# Minibinder variants against quinol monooxygenase YgiN

The target is the bacterial quinol monooxygenase YgiN.

Target sequence: MGEVTLSGLLVCRSDEEVAAVEAHLRAHIELTRAEPGCLSFDVVRTEDPWVWRVDERFDGPAAFAAHQQRVAAGEWGAATKTVERRYSVRGL

Starting binder: DDMVWNINASIDDPELKKLLEEGEKIFEERGDDVPFSELSKKEQKIFEKLLKRLYKYNGYSDEEFKEAYNSGDLNKILTLLRFIVQAARSN

This is the structural model for those sequences.
């Protein structure tokens, strides 16, 4: 199994969700890019201030699983848990 | 041959949303590495329905689902479903 890629949209539906994303996103990006097996990790605001484009690449399923576990245990996952995710995943 | 899995937590498919939530609960209760054969019959059926609904949601045929489920490695299928459930909830 080769690289795992995830792409899509992070879609806020309130100012409170936008505030949570804005407050935690920088740390989330920095921590994710530091993970073993993270090949790239980009989360960029679109022209819609409530919507970010997400593009992630990991070395394989094990690296992707470790990322998911860190997020579930951490501040990003807790702070943004209600934010809608519209993702496509390949390489699993 | 890589399949694409489109995942929406705020889903226009209420049955898929419910099955994803049920799957997540099973993984929380059972842990990371439970073999498929050690799941209850009810839990096994939930994962079968989840995979079937994911195939339909992603535009794959019922025959493709049946081939994967009936001839595939059920433990690899369970691993796949864990990744999908977690991506829907926490990435």

All structures and binding effects here, however plausible, are computed predictions rather than measurements.

## 1. M3→Y/N8→W

Problem: In the starting binder, our first reference, loop residue M3 grazes target V89, R90 and G91, while strand residue N8 rests against target R86. What do two aromatics do here?

Solution: They are predicted to be tolerated, with no net change, so the reference stays. Both keep the old contacts, suggesting room for bulk but little reward.

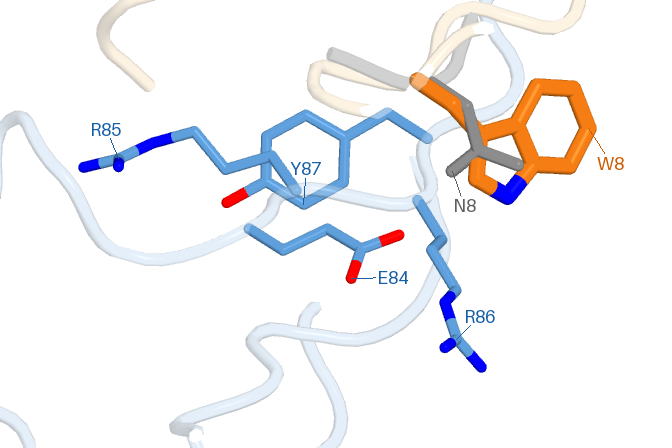
N8→W beside target E84–Y87, with the old side chain gray, the new one orange and target residues blue. The close-ups each come from a single predicted structure, whose polar contacts are dashed; the text counts only contacts that most of the models share.

## 2. W5→I/S90→A

Problem: Binder W5 pairs its backbone with target V89, and S90, in helix 4, brushes target Q68, V71 and R85. Can both shrink?

Solution: This variant is predicted to be damaging. No reliable pose emerges, so contacts cannot explain why.

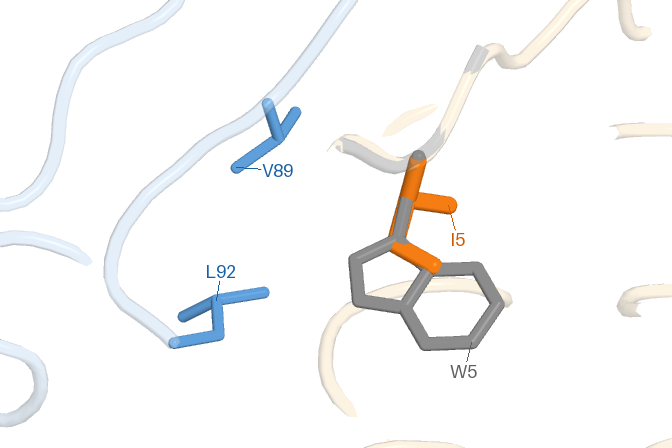
W5→I with target V89 and L92.

## 3. N8→E/F83→V

Problem: Binder N8 meets target R86, while F83, in helix 4, nestles among target P61, F64, A65 and L92. How do glutamate and valine compare?

Solution: Together they are predicted to be damaging, and the binder's placement is uncertain. Valine may underfill the hydrophobic patch, though neither mutation is isolated.

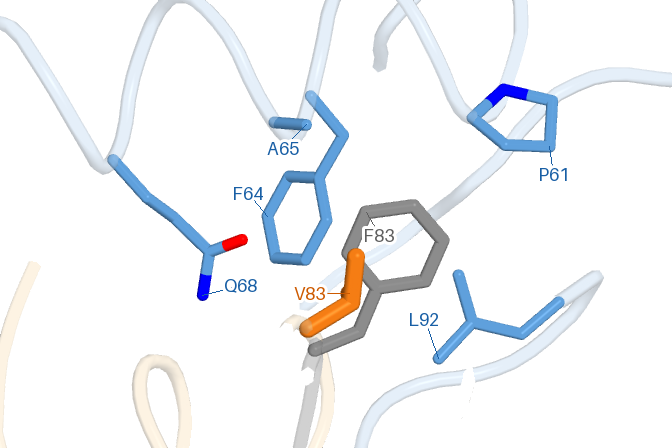
F83→V with target P61, F64, A65 and L92.

## 4. N6→Q/A87→E

Problem: Binder strand residue N6 hydrogen-bonds to target S88, and helical A87 lightly touches target L6, F64, Q68, Y87 and V89. What if both grow?

Solution: The prediction is severely damaging, with no dependable pose. A charge among largely nonpolar neighbours is one possible cause.

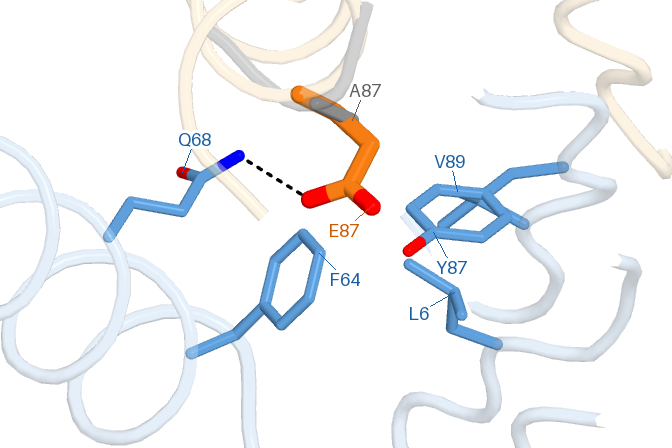
A87→E with target L6, F64, Y87 and V89.

## 5. W5→L/Q86→L

Problem: Binder W5 pairs with target V89, and helical Q86 leans on target Q68. Does leucine suit these sites?

Solution: The pair is predicted to be highly damaging. Without a trustworthy model of the complex, the cause stays open.

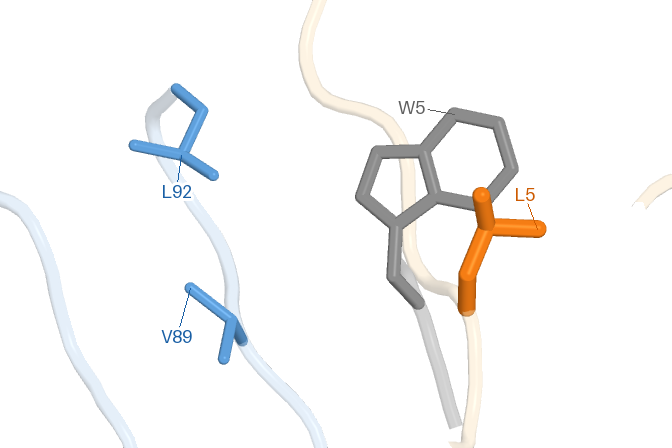
W5→L with target V89 and L92.

## 6. F83→H

Problem: Binder F83 covers target P61, F64, A65 and L92. Can another ring take its place?

Solution: Histidine alone is predicted to be severely damaging. The pose is unresolved, but a smaller, polar ring probably matches this greasy patch poorly.

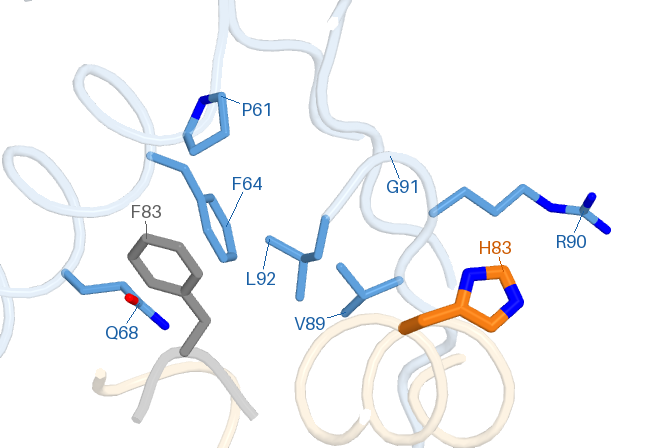
F83→H laid onto the reference pose, with target P61, F64 and L92.

## 7. R89→F

Problem: Binder R89, in helix 4, has no lasting target contact. Does replacing it matter?

Solution: Phenylalanine is predicted to be advantageous and enters the reference. It skims target K81 and R85, and binder N91 gains a hydrogen bond to target Q68. Removing a positive charge near two others may ease repulsion.

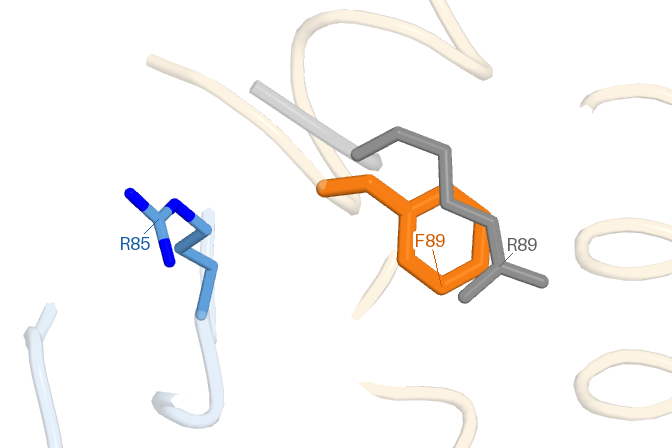
R89→F with target R85.

## 8. N6→M

Problem: In this reference, binder N6 only grazes target Y87 and S88. How does methionine fare?

Solution: It is predicted to be damaging. The same faint contacts remain and offer no explanation.

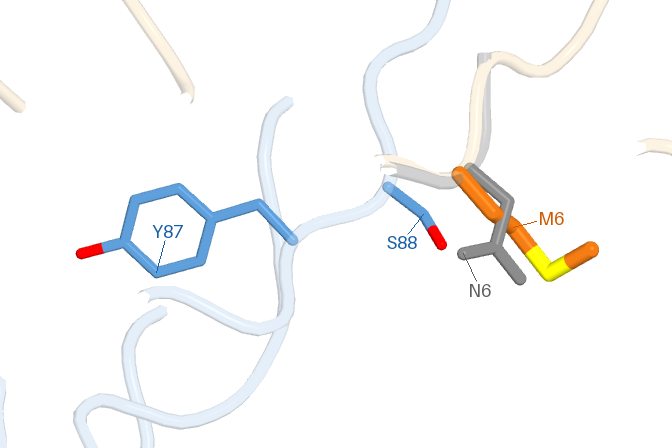
N6→M with target Y87 and S88.

## 9. A9→N/I84→L

Problem: Binder A9, just past the strand, lacks a steady partner, and helical I84 brushes target L92. What follows from asparagine and leucine?

Solution: Predicted to be strongly advantageous, this variant becomes the reference. N9 hydrogen-bonds to the backbone of target V83 and R85 and lies against target E84, while L84 packs against target V89. Binder S90 gains backbone hydrogen bonds to target W76 and R85. Extended strand pairing and snugger packing may both contribute.

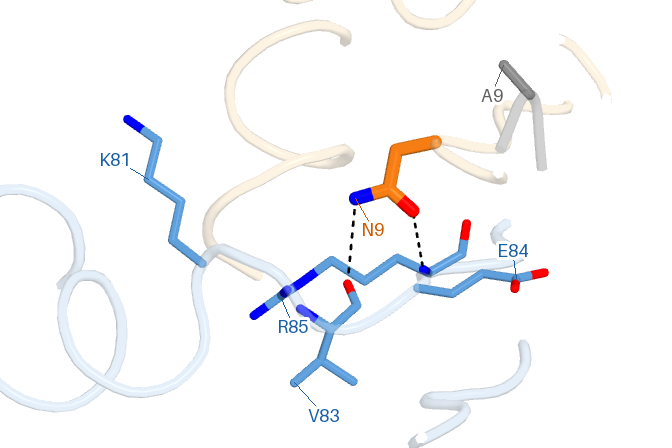
A9→N with target V83, E84 and R85, the old binder laid onto the new pose.

## 10. N6→E/N91→T

Problem: Binder N6 hydrogen-bonds to target S88. The terminal N91 touches target L6 and F64 and hydrogen-bonds to target E56, H67, Q68 and Y87. Can other polar residues substitute?

Solution: These two are predicted to be very damaging. E6 keeps its bond and T91 its packing, but of the terminal bonds only that to target Q68 survives. Binder S90 also loses its bonds, so a thinner polar network is a likely cause.

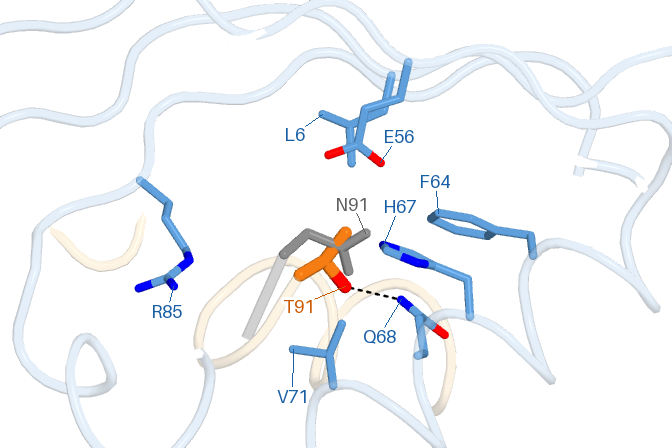
N91→T with target L6, E56, F64, H67 and Q68.

## 11. I11→L

Problem: Binder loop residue I11 just reaches target R13. Is its isomer equivalent?

Solution: The swap is predicted to be damaging. L11 has no steady contact, binder S90 loses its bonds, and binder E28 loses a salt bridge to target K81. Isoleucine's shape may help position the loop.

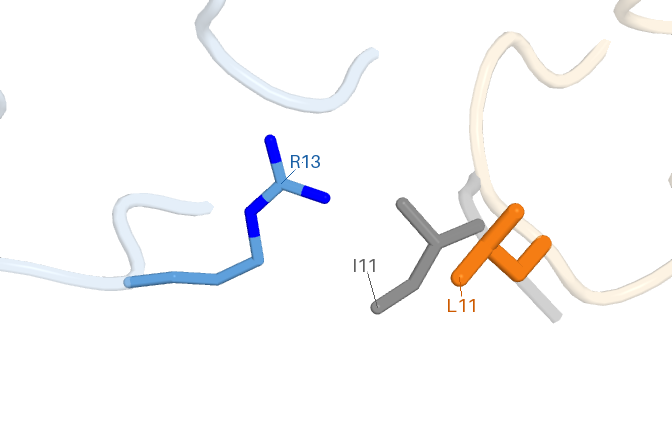
I11→L with target R13.

## 12. L84→F

Problem: Binder L84 sits against target V89. What does a larger hydrophobic residue do?

Solution: A strongly damaging effect is predicted. F84 finds no stable target partner, and binder I7 stops packing against target Y87, suggesting that the ring fits poorly.

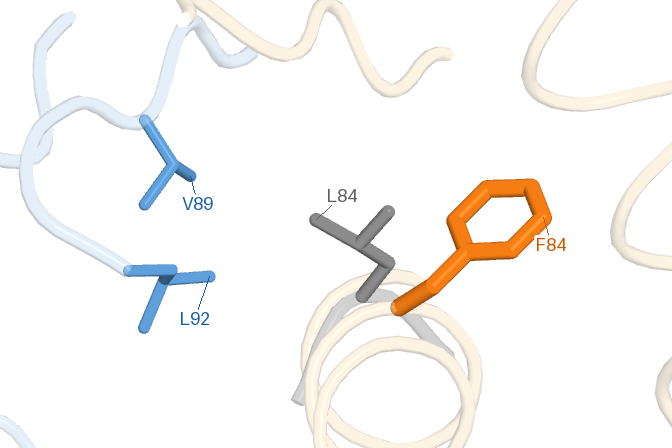
L84→F with target V89 and L92.

## 13. I7→V/F83→L

Problem: Binder strand residue I7 pairs with and packs against target Y87, while F83 covers its hydrophobic patch. Can both be trimmed?

Solution: Trimming is predicted to be highly damaging. V7 keeps its contacts, but L83 no longer packs against target P61, and binder S90 loses its bonds. Losing the ring is the likelier cause, consistent with variant 6.

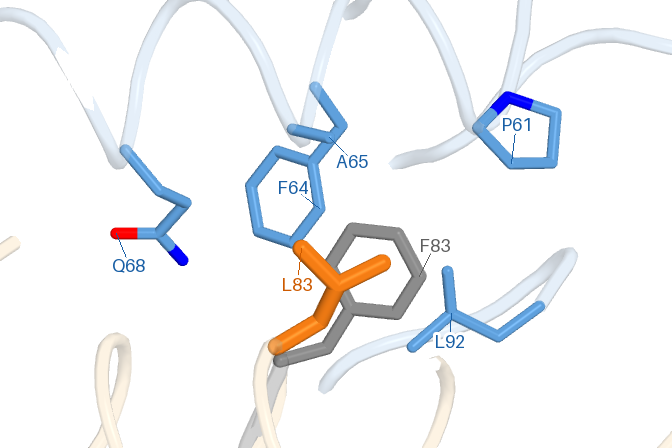
F83→L with target P61, F64, A65 and L92.

## 14. L84→K/A87→L

Problem: Binder L84 meets target V89, and A87 skims target L6, Q68, R85, Y87 and V89. How are added charge and bulk received?

Solution: They are predicted to be severely damaging, leaving no credible pose. Burying lysine or crowding position 87 could be responsible.

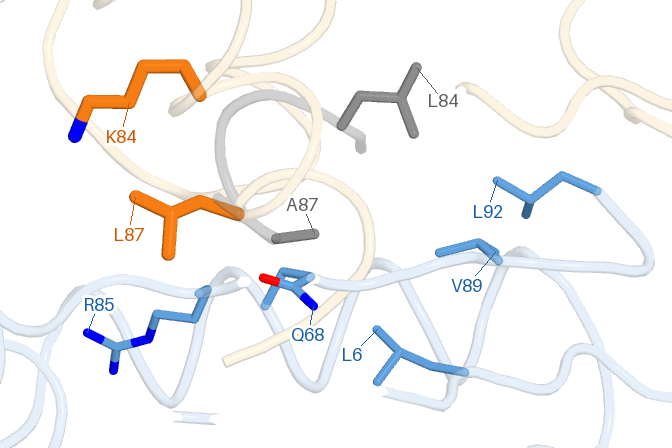
L84→K/A87→L with target L6, Q68, V89 and L92.

## 15. I11→V/S90→T

Problem: Binder I11 grazes target R13, and the S90 backbone bonds to target W76 and R85. Do conservative mutations register?

Solution: The combination is predicted to be damaging. V11 keeps its light contact, while T90 trades those bonds for packing against target A72. Its extra methyl may displace the helix end.

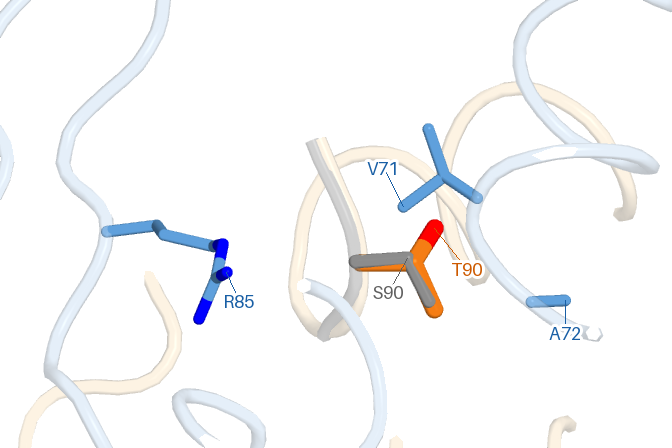
S90→T with target V71, A72 and R85.

## 16. N8→W/A88→W

Problem: Binder N8 now brushes target E84, R85 and R86, and helical A88 just touches target R85. What do two tryptophans bring?

Solution: The result is predicted to be very damaging. W8 lies against target R86, W88 has no steady contact, and the pose shifts, breaking both salt bridges to target K81. Since variant 1 accommodates W8, bulk at 88 is the main suspect.

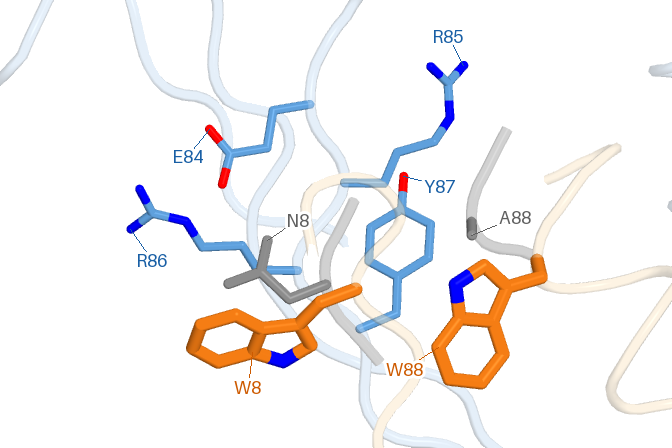
N8→W/A88→W with target E84–Y87.

## 17. V4→L/A87→G

Problem: Binder loop residue V4 rests on target R90, and A87's light contacts include target L6 and V89. What if one grows and the other shrinks?

Solution: This is predicted to be strongly damaging. L4 keeps its partner, but G87 loses those two, and binder L84 no longer packs against target V89. Glycine may leave a gap or loosen the helix.

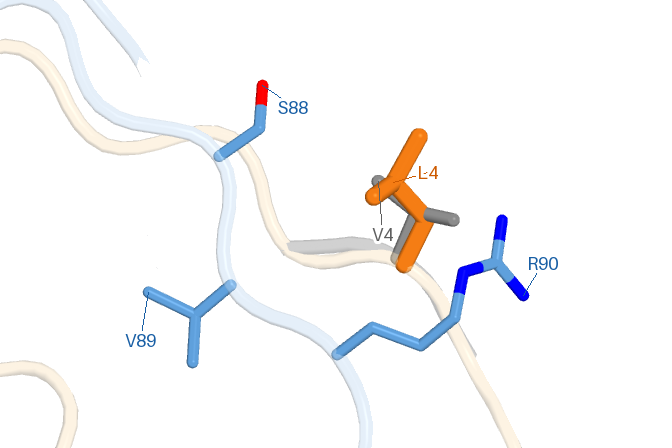
V4→L with target S88, V89 and R90.

## 18. V4→R/I7→Y

Problem: Binder V4 and I7 lie against target R90 and Y87, respectively. How do longer side chains perform?

Solution: Jointly they are predicted to be highly damaging. R4 brings a like charge near target R90, and Y7 gains packing against target V89 as binder L84 loses it. Repulsion and crowding are both plausible.

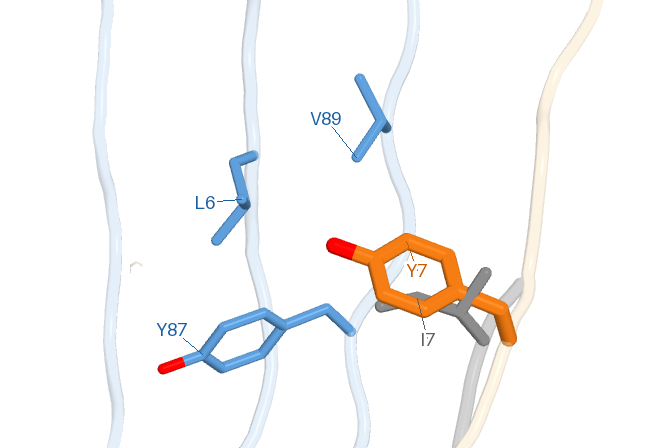
I7→Y with target L6, Y87 and V89.

## 19. N8→T/Q86→T

Problem: Binder N8 skims target E84 through R86, and Q86 leans on target Q68. What does threonine do at both?

Solution: The pair is predicted to be advantageous and is kept. T8 hydrogen-bonds to the backbone of target R85 and T86 retains its packing, although the links from binder E28 to target K81 and binder N91 to target H67 lapse. The new bond and threonine's preference for strands may help, but neither mutation is tested alone.

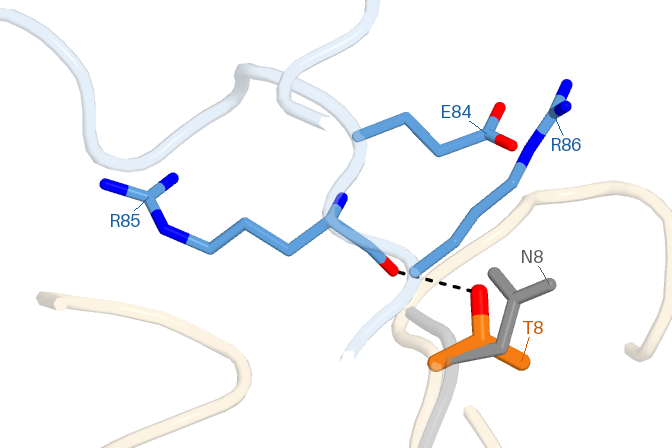
N8→T with target E84, R85 and R86.

## What the predictions favor

Variant 19 is the best overall. It carries N8→T/A9→N/I84→L/Q86→T/R89→F, a set predicted to be strongly advantageous over the start, with a confidently modelled interface.

Final binder: DDMVWNITNSIDDPELKKLLEEGEKIFEERGDDVPFSELSKKEQKIFEKLLKRLYKYNGYSDEEFKEAYNSGDLNKILTLLRFLVTAAFSN

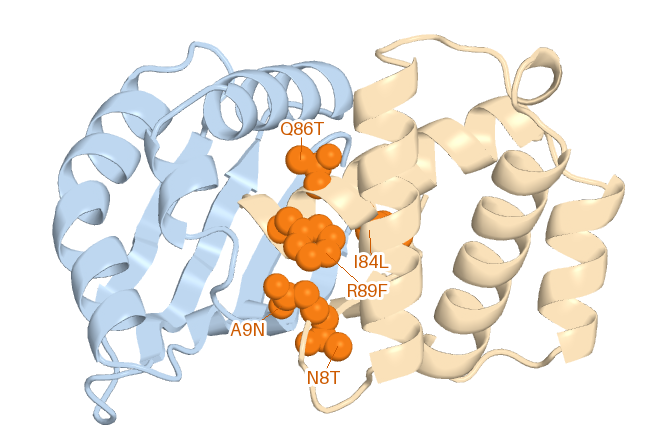
The final complex, target pale blue and binder pale orange, with side chains that differ from the start as orange spheres.

The predictions favor a binder strand whose W5, I7 and adjoining N9 pair with the backbone of target V89, Y87 and R85, with small polar residues at 6, 8 and 9 adding hydrogen bonds. On helix 4, they favor phenylalanine at 83 for the patch around target F64, leucine at 84 against target V89 and L92, and alanine at 87 and 88. Binder S90 and N91 supply a terminal polar network, while acidic D12 and E24 complement target R13 and K81.

They disfavor a polar ring at binder position 83, phenylalanine at 84, methionine at 6, leucine at 11 and arginine at 89. Less directly, paired mutations argue against shrinking binder W5 or F83, adding bulk at 87 or 88, and placing a positive charge beside target R90.